The starting design is a helical minibinder of 74 residues, set against the bacterial protein archease.

Target sequence: MKGKKGRKRFEVLDHTADIGLIVYGEDLKTLFENAGEAFFHLITDLKRVRQKEERQIELKEESLERLMVDWLNELLYLHDVEHLLFKSFNVEVAEEGRLRAKVKGEPFQEGVHVIKTMVKAATYHQIQVKREDGGWRAQVILDL

Starting design: VVDEQRALLREIEEARGLPNGVERAAEAFERVLEEQPRAGSSPEAHRLFEEVRRAVRDLWRIALAREQAAAAAQ

Predicted complex (target, then binder):
């Protein structure tokens, strides 16, 4: 997926039992927003998700890598346990050690939504969050 | 509502050491919804409800981490 300036927002590395996400952003806010979008792009058809409900997410971790894994697993908790699908990801604060975001979506509805991918976890395996050439790049391996 | 929420909170916290924590968290959340306070409920009921929701999330996160660690050791 490409953004307004032609820079990639993410790509999927598909290996048999696991899926890898490569996510790009020009700053940390955009990086985490694009990671959320990529995650739900795998899970469902975003075009069918409406923005009826909002959740606030606040996370504290020791590193950007831990923060990225925690971010995706928090979204996974809300999906797997609270039965939500998210379409909009607004990261208000993204910095080393802290993230605050508001995400919008709706409860899963049979006959309206399809679940494309069943994710068990975002993992620390080969996790990377690093600054590159005018922006940021993250790699996250998802356990299926 | 408050008494039921406290009992559920204790049950969830005690479940942290038990097997099948991911499934227990999902089951616990359904019970949390049954005890959801109404708009006119006391501030204590609303605070406790959010505390119970957080406990479910924590149980789920602990259980998930244990499953990932066990899988990595295989």
């Amino acid at each position: 997926m490409k953004g307004k300036k032609g820079r990639k927002r993410f790509e999927v590395l598909d290996h048999t039992a696991d899926i890898g996400l490569i996510v790009y952003g020009e700053d940390l806010k955009t990086l985490f927003e694009n990671a959320g979008e990529a995650f739900f792009h795998l899970i469902t058809d975003l075009k069918r998700v409406r923005q009826k409900e909002e959740r606030q997410i606040e996370l504290k971790e020791e590193s950007l890598e831990r923060l990225m894994v925690d971010w995706l697993n928090e979204l996974l908790y809300l999906h797997d346990v609270e039965h939500l699908l998210f379409k909009s990801f607004n990261v208000e604060v993204a910095e080393e050690g802290r993230l605050r975001a508001k995400v919008k979506g709706e409860p899963f509805q049979e006959g309206v939504h399809v679940i494309k991918t069943m994710v068990k976890a975002a993992t620390y395996h080969q996790i990377q969050v690093k600054r590159e050439d005018g922006g940021w790049r993250a790699q996250v391996i998802l356990d299926l | 509502v408050v008494d039921e929420q406290r009992a559920l909170l204790r049950e969830i916290e005690e479940a942290r050491g038990l097997p099948n924590g991911v499934e227990r968290a999902a089951e616990a959340f359904e019970r949390v919804l049954e005890e959801q306070p109404r708009a006119g409920s006391s501030p204590e009921a609303h605070r406790l409800f959010e505390e119970v929701r957080r406990a479910v999330r924590d149980l789920w996160r602990i259980a998930l981490a244990r499953e990932q660690a066990a899988a990595a050791a295989q």

The binder's third helix supplies most of the interface, lying across the target's Leu76, Tyr77 and Val81 and the acidic residues around them, and reaching to target Ala121. Its second helix adds contacts with target Val81, Glu82 and His83. All structures and outcomes here are computed predictions, and none is measured. Each mutant is compared with the parent sequence, the best design up to that point.

## Mutant 1: R61N

Binder Arg61, on helix 3, forms salt bridges with target Asp70 and Glu74. What does R61N do?

Result: The calculation has no clear preference, and the parent sequence stays. Asn61 has no steady contact, but shifts elsewhere, including binder Leu64 meeting target Asn73, may compensate.

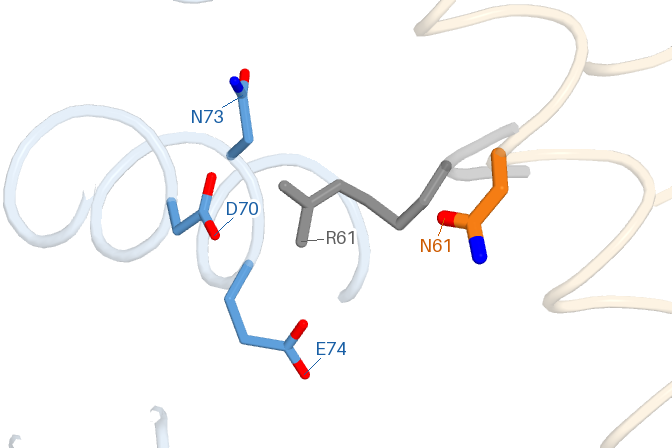
R61N, with the old side chain gray, the new one orange, and target Asp70, Asn73 and Glu74 blue. Dashes in these pictures mark polar contacts in a single prediction; only those that persist from model to model count as bonds in the text.

## Mutant 2: F29D

Binder Phe29, on helix 2, rests against target Val81 and Glu82. How does F29D fare?

Result: It is strongly disfavored by the calculation, with no reliable placement on the target. Aspartate probably leaves Val81 uncovered and repels Glu82.

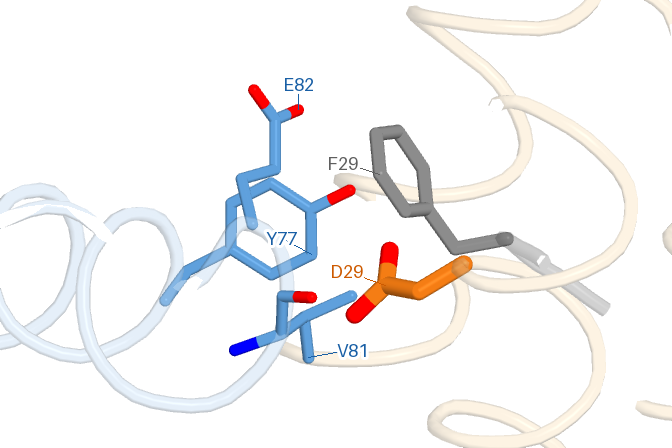
F29D overlaid on the parent pose, near target Tyr77, Val81 and Glu82.

## Mutant 3: R61F

What if R61F puts an aromatic ring where the binder's arginine pairs with target Asp70 and Glu74?

Result: The calculation strongly disfavors it, and the docking becomes uncertain. Since asparagine is tolerated, the likely problem is a nonpolar ring beside carboxylates, more than the lost charge.

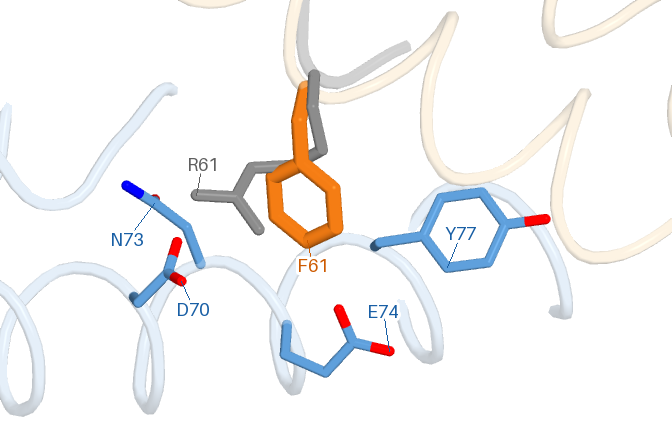
R61F overlaid on the parent pose, near target Asp70, Glu74 and Tyr77.

## Mutant 4: W60F and Q68F

On binder helix 3, Trp60 lies against target Leu76, Tyr77 and Val81, while Gln68 touches target Ala121 and hydrogen-bonds to the backbone of Ala122. What follows from W60F with Q68F?

Result: The pair is strongly disfavored, and no dependable pose emerges. The smaller ring at 60, the lost hydrogen bond at 68, or both could be responsible.

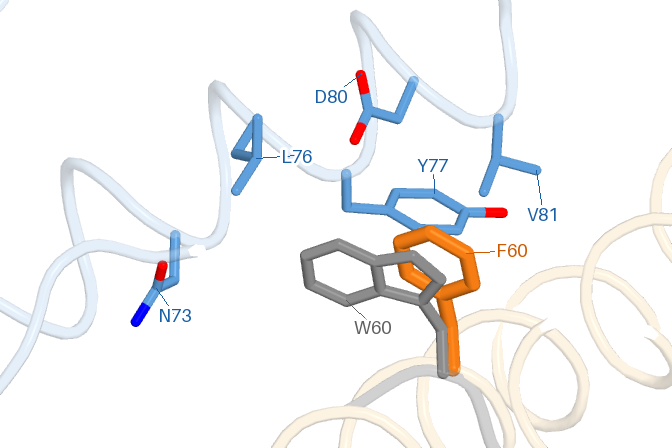
W60F overlaid on the parent pose, near target Leu76, Tyr77 and Val81.

## Mutant 5: R61V

R61V replaces the binder arginine facing target Asp70 and Glu74 with a small, branched side chain. How does it compare?

Result: The calculation disfavors it and cannot place it with confidence. Like phenylalanine, valine offers the acids no polar group, which may explain why both trail asparagine.

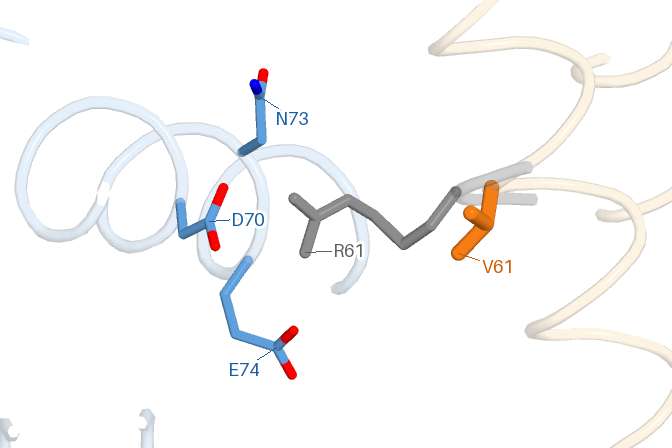
R61V beside target Asp70, Asn73 and Glu74.

## Mutant 6: F29E

What happens when F29E puts glutamate in place of the binder ring that covers target Val81 and Glu82?

Result: This mutant is strongly disfavored, its position unresolved. Glutamate reaches farther than aspartate but presumably brings the same mismatch with a nonpolar, acid-bordered patch.

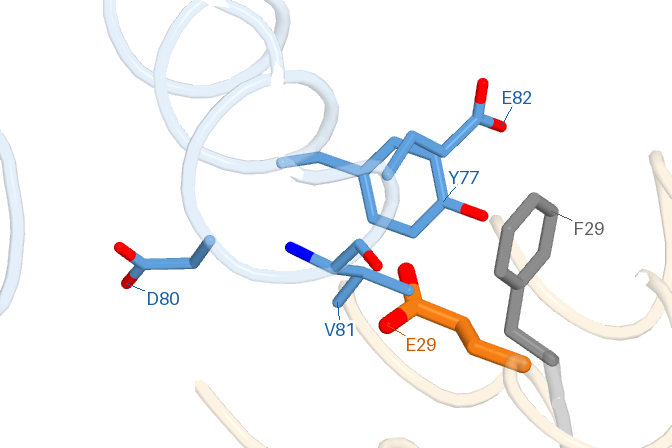
F29E overlaid on the parent pose, near target Asp80, Val81 and Glu82.

## Mutant 7: W60T

Binder Trp60 spans target Leu76, Tyr77 and Val81. What is the effect of W60T?

Result: The calculation strongly disfavors the change and finds no convincing complex. Threonine is probably too small to cover the hydrophobic surface under the indole ring.

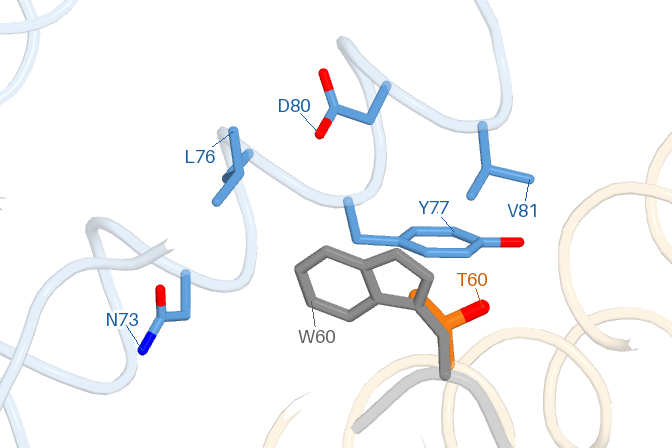
W60T overlaid on the parent pose, near target Leu76, Tyr77 and Val81.

## Mutant 8: R53N

Binder Arg53, on helix 3, pairs with target Glu82 but also sits near the like charge of target Arg55. How does R53N turn out?

Result: It is strongly disfavored, with no trustworthy pose. Losing arginine's reach and charge may cost more than any relief from repulsion returns.

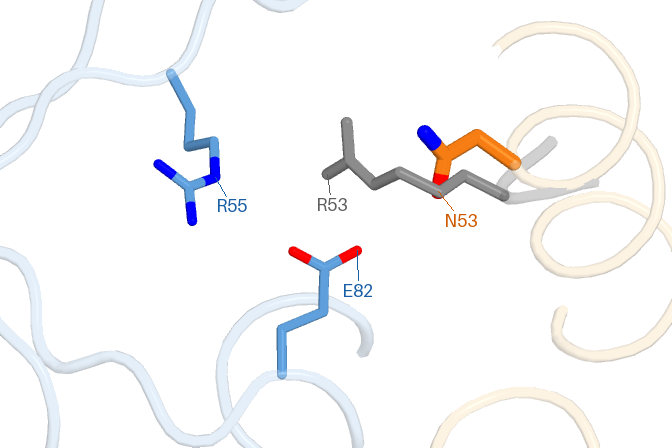
R53N overlaid on the parent pose, near target Arg55 and Glu82.

## Mutant 9: R57M

Binder Arg57, on helix 3, forms a salt bridge with target Glu74 and leans on Tyr77. What does R57M bring?

Result: The calculation strongly disfavors it, leaving the binding mode uncertain. Methionine keeps a long, flexible chain, so the charged tip is probably what is missed.

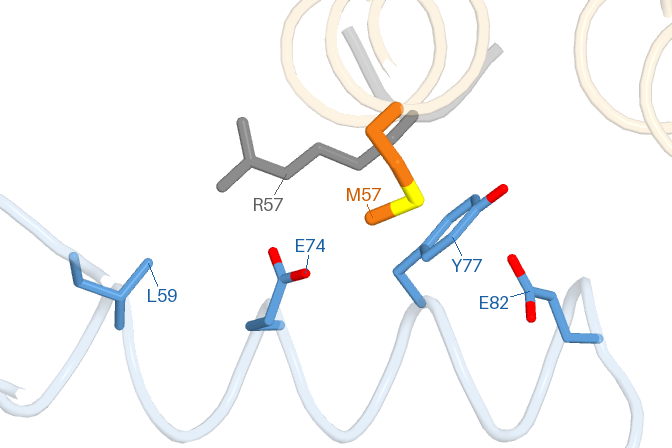
R57M overlaid on the parent pose, near target Glu74 and Tyr77.

## Mutant 10: L64I

Binder Leu64, on helix 3, touches target Ala121. What happens when L64I moves its branch point?

Result: The mutant comes out about even, so the parent sequence is kept. Ile64 meets target Asn73 instead. Among other shifts, binder Trp60 gains a hydrogen bond to target Asp80 while binder Arg53 loses its salt bridge, so gains and losses may cancel.

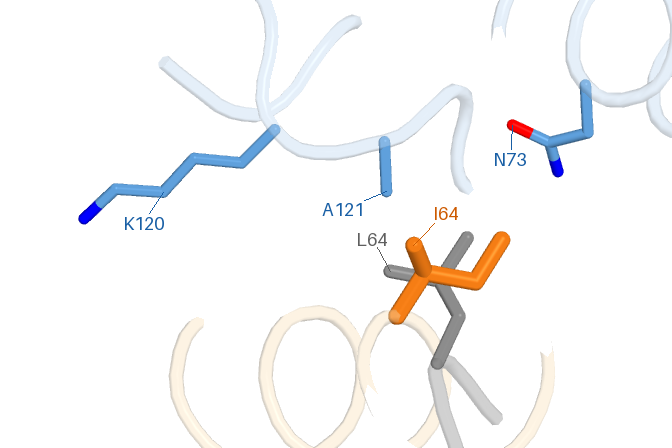
L64I beside target Asn73, Lys120 and Ala121.

## Mutant 11: R53Y

How does the binder respond to R53Y, which swaps the arginine near target Glu82 and Arg55 for a large, neutral side chain?

Result: The change is strongly disfavored, and the binder has no well-defined placement. Taken with asparagine, this suggests that neither polarity nor bulk replaces a long, flexible cation here.

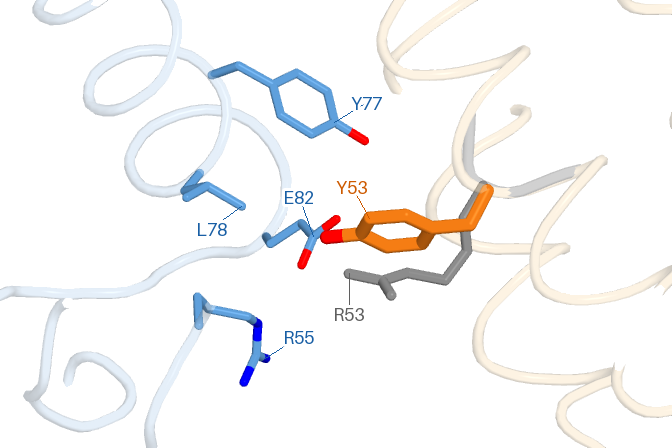
R53Y overlaid on the parent pose, near target Arg55, Tyr77 and Glu82.

## Mutant 12: F29K and L64F

Binder Phe29 contacts target Val81 and Glu82, and binder Leu64 contacts target Ala121. What do F29K and L64F do together?

Result: The calculation strongly disfavors them and yields no reliable pose. Losing Phe29 is a plausible cause, given the earlier mutants, but crowding at 64 cannot be excluded.

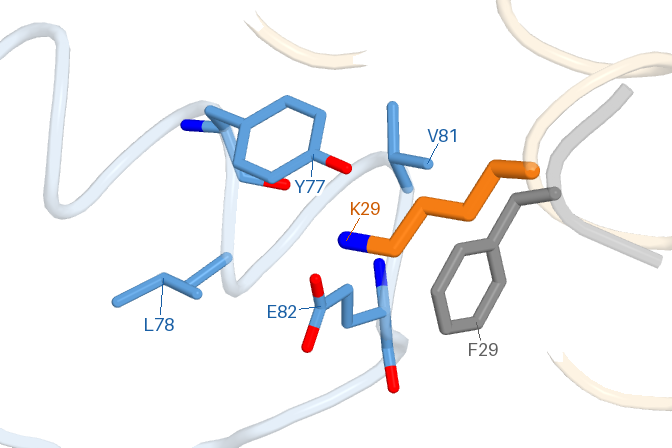
F29K overlaid on the parent pose, near target Tyr77, Val81 and Glu82.

## Mutant 13: A26R

Binder Ala26, on helix 2, only grazes target Val81. What is the effect of A26R?

Result: It is strongly favored by the calculation and becomes the parent sequence. Arg26 forms a salt bridge with target Asp80, and binder Trp60 now touches and hydrogen-bonds to the same residue. The gain probably comes from engaging an acid beyond alanine's reach.

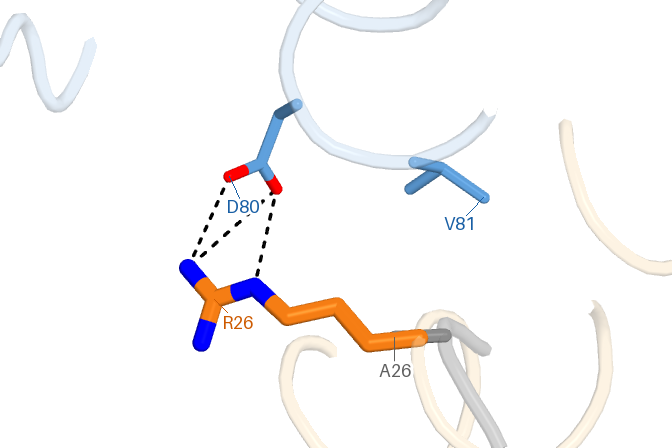
A26R beside target Asp80 and Val81.

## Mutant 14: A63G

Binder Ala63, on helix 3, has no steady contact with the target. How does A63G fare?

Result: The calculation favors it, and it is carried forward. Gly63 has no lasting contact either, although binder Leu64 now reaches target Asn73. A small adjustment of the helix is possible, but the contacts do not clearly explain the gain.

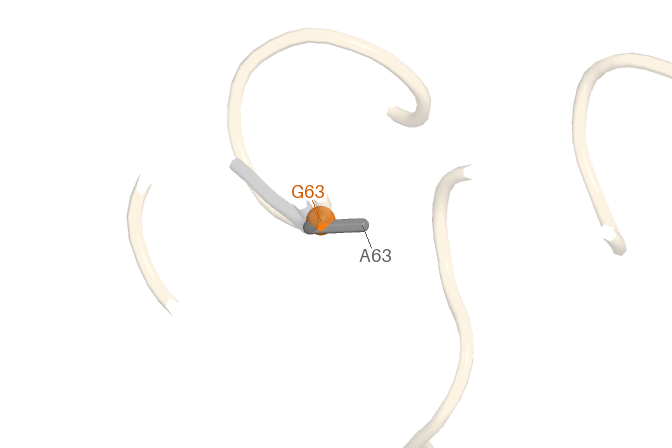
A63G, with no target residue close enough to draw.

## Mutant 15: R57M and W60L

Binder Arg57 engages target Glu74 and Tyr77, while binder Trp60 covers target Leu76, Tyr77, Asp80 and Val81. What comes of combining R57M and W60L?

Result: The combination is strongly disfavored, with no settled pose. Leucine cannot keep the hydrogen bond to target Asp80, but R57M alone is already very costly, so leucine's share is unknown.

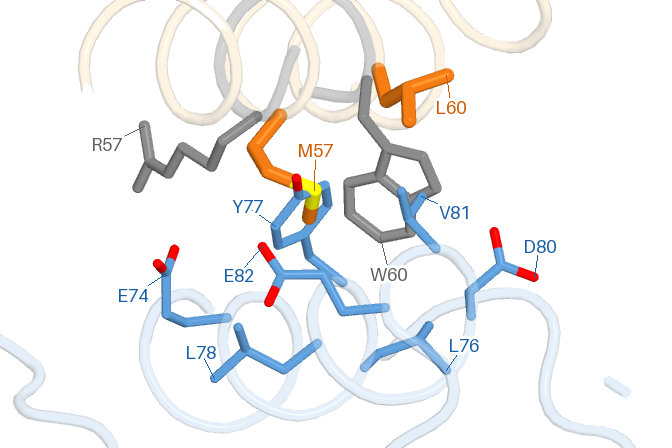
W60L and R57M overlaid on the parent pose, near target Glu74, Tyr77, Asp80 and Val81.

## Mutant 16: E35L and A71K

Neither Glu35 on binder helix 2 nor Ala71 on helix 3 makes steady contact with the target. What do E35L and A71K do?

Result: The pair is favored, and both changes join the parent sequence. Lys71 lies against target Asp143 and forms a salt bridge with it, while Leu35 finds no steady partner. The bridge is a plausible reason, but neither change is tested alone.

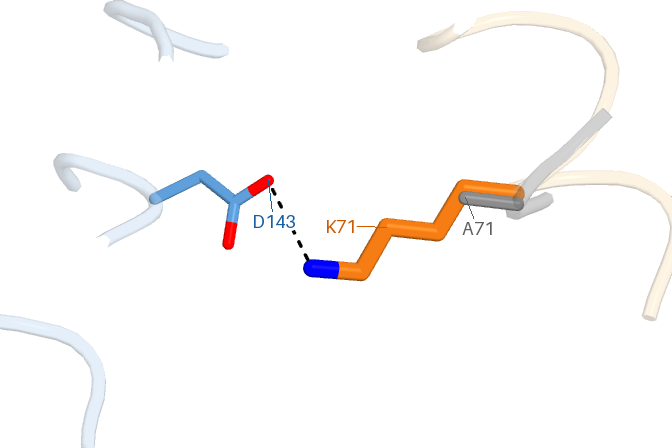
A71K beside target Asp143.

## Mutant 17: Q68K

Binder Gln68 now touches target Ala121 and hydrogen-bonds to Asp143. How does Q68K compare?

Result: The calculation disfavors it, and glutamine stays. Lys68 only brushes target Thr123 and Tyr124 and forms no bridge to Asp143. Losing glutamine's contacts, along with binder Trp60's packing against target Asp80, seems to outweigh new contacts by binder Arg57 and Arg61.

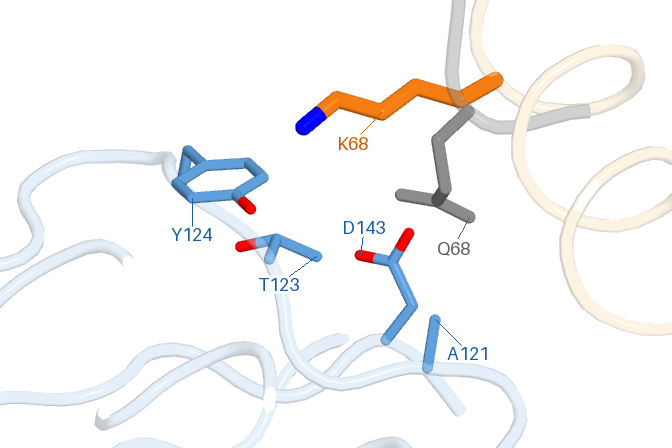
Q68K beside target Ala121, Thr123, Tyr124 and Asp143.

## Mutant 18: E30Q

Binder Glu30, on helix 2, hydrogen-bonds to target His83. What happens with E30Q?

Result: It is neither favored nor disfavored to any clear degree, and is not kept. Gln30 scarcely reaches His83, which suggests that the hydrogen bond contributes little.

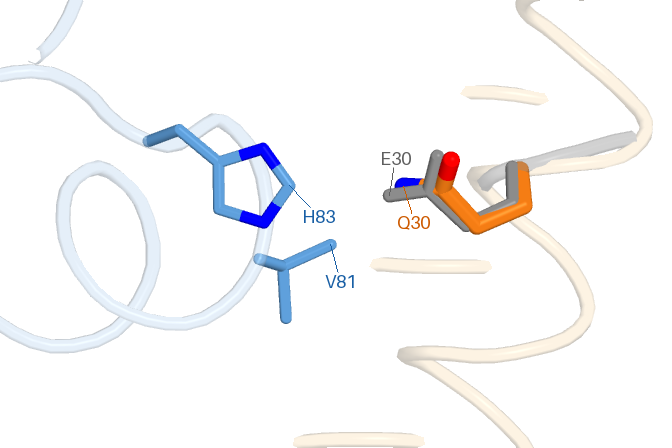
E30Q beside target Val81 and His83.

## What the target asks of a binder

The best design overall is mutant 16, which carries A26R, E35L, A63G and A71K. The calculation strongly favors it over the start and predicts its interface with confidence.

Final design: VVDEQRALLREIEEARGLPNGVERAREAFERVLELQPRAGSSPEAHRLFEEVRRAVRDLWRIGLAREQAAKAAQ

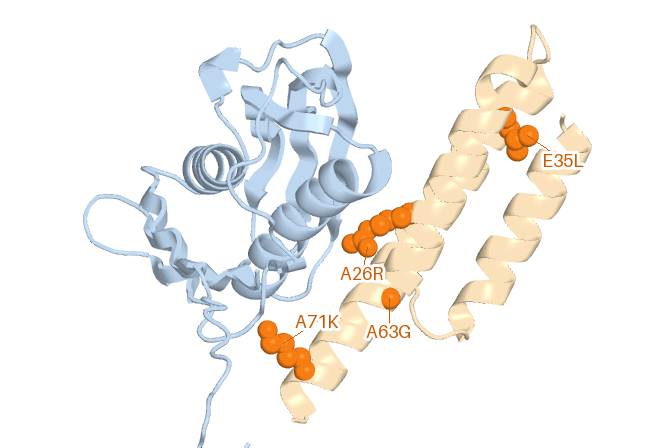
The final complex, with the target pale blue, the binder pale orange and side chains that differ from the start as orange spheres.

The predictions favor an aromatic center bordered by long, positive side chains. Binder Phe29 and Trp60 cover the patch formed by target Leu76, Tyr77 and Val81. Around them, binder Arg26, Arg53 and Arg57 pair with target Asp80, Glu82 and Glu74, respectively. Binder Lys71 extends the pattern to target Asp143, though it is favored only as tested, together with Leu35.

Elsewhere on the binder, the predictions accept arginine or asparagine at 61, leucine or isoleucine at 64, and glutamate or glutamine at 30. They prefer glycine to alanine at 63, for unclear reasons. They disfavor acids at 29, a small side chain at 60, the neutral replacements tried at 53 and 57, and nonpolar residues at 61. Positive charge appears to help where it actually meets an acid: at 68, a hydrogen-bonded glutamine is favored over an unpaired lysine.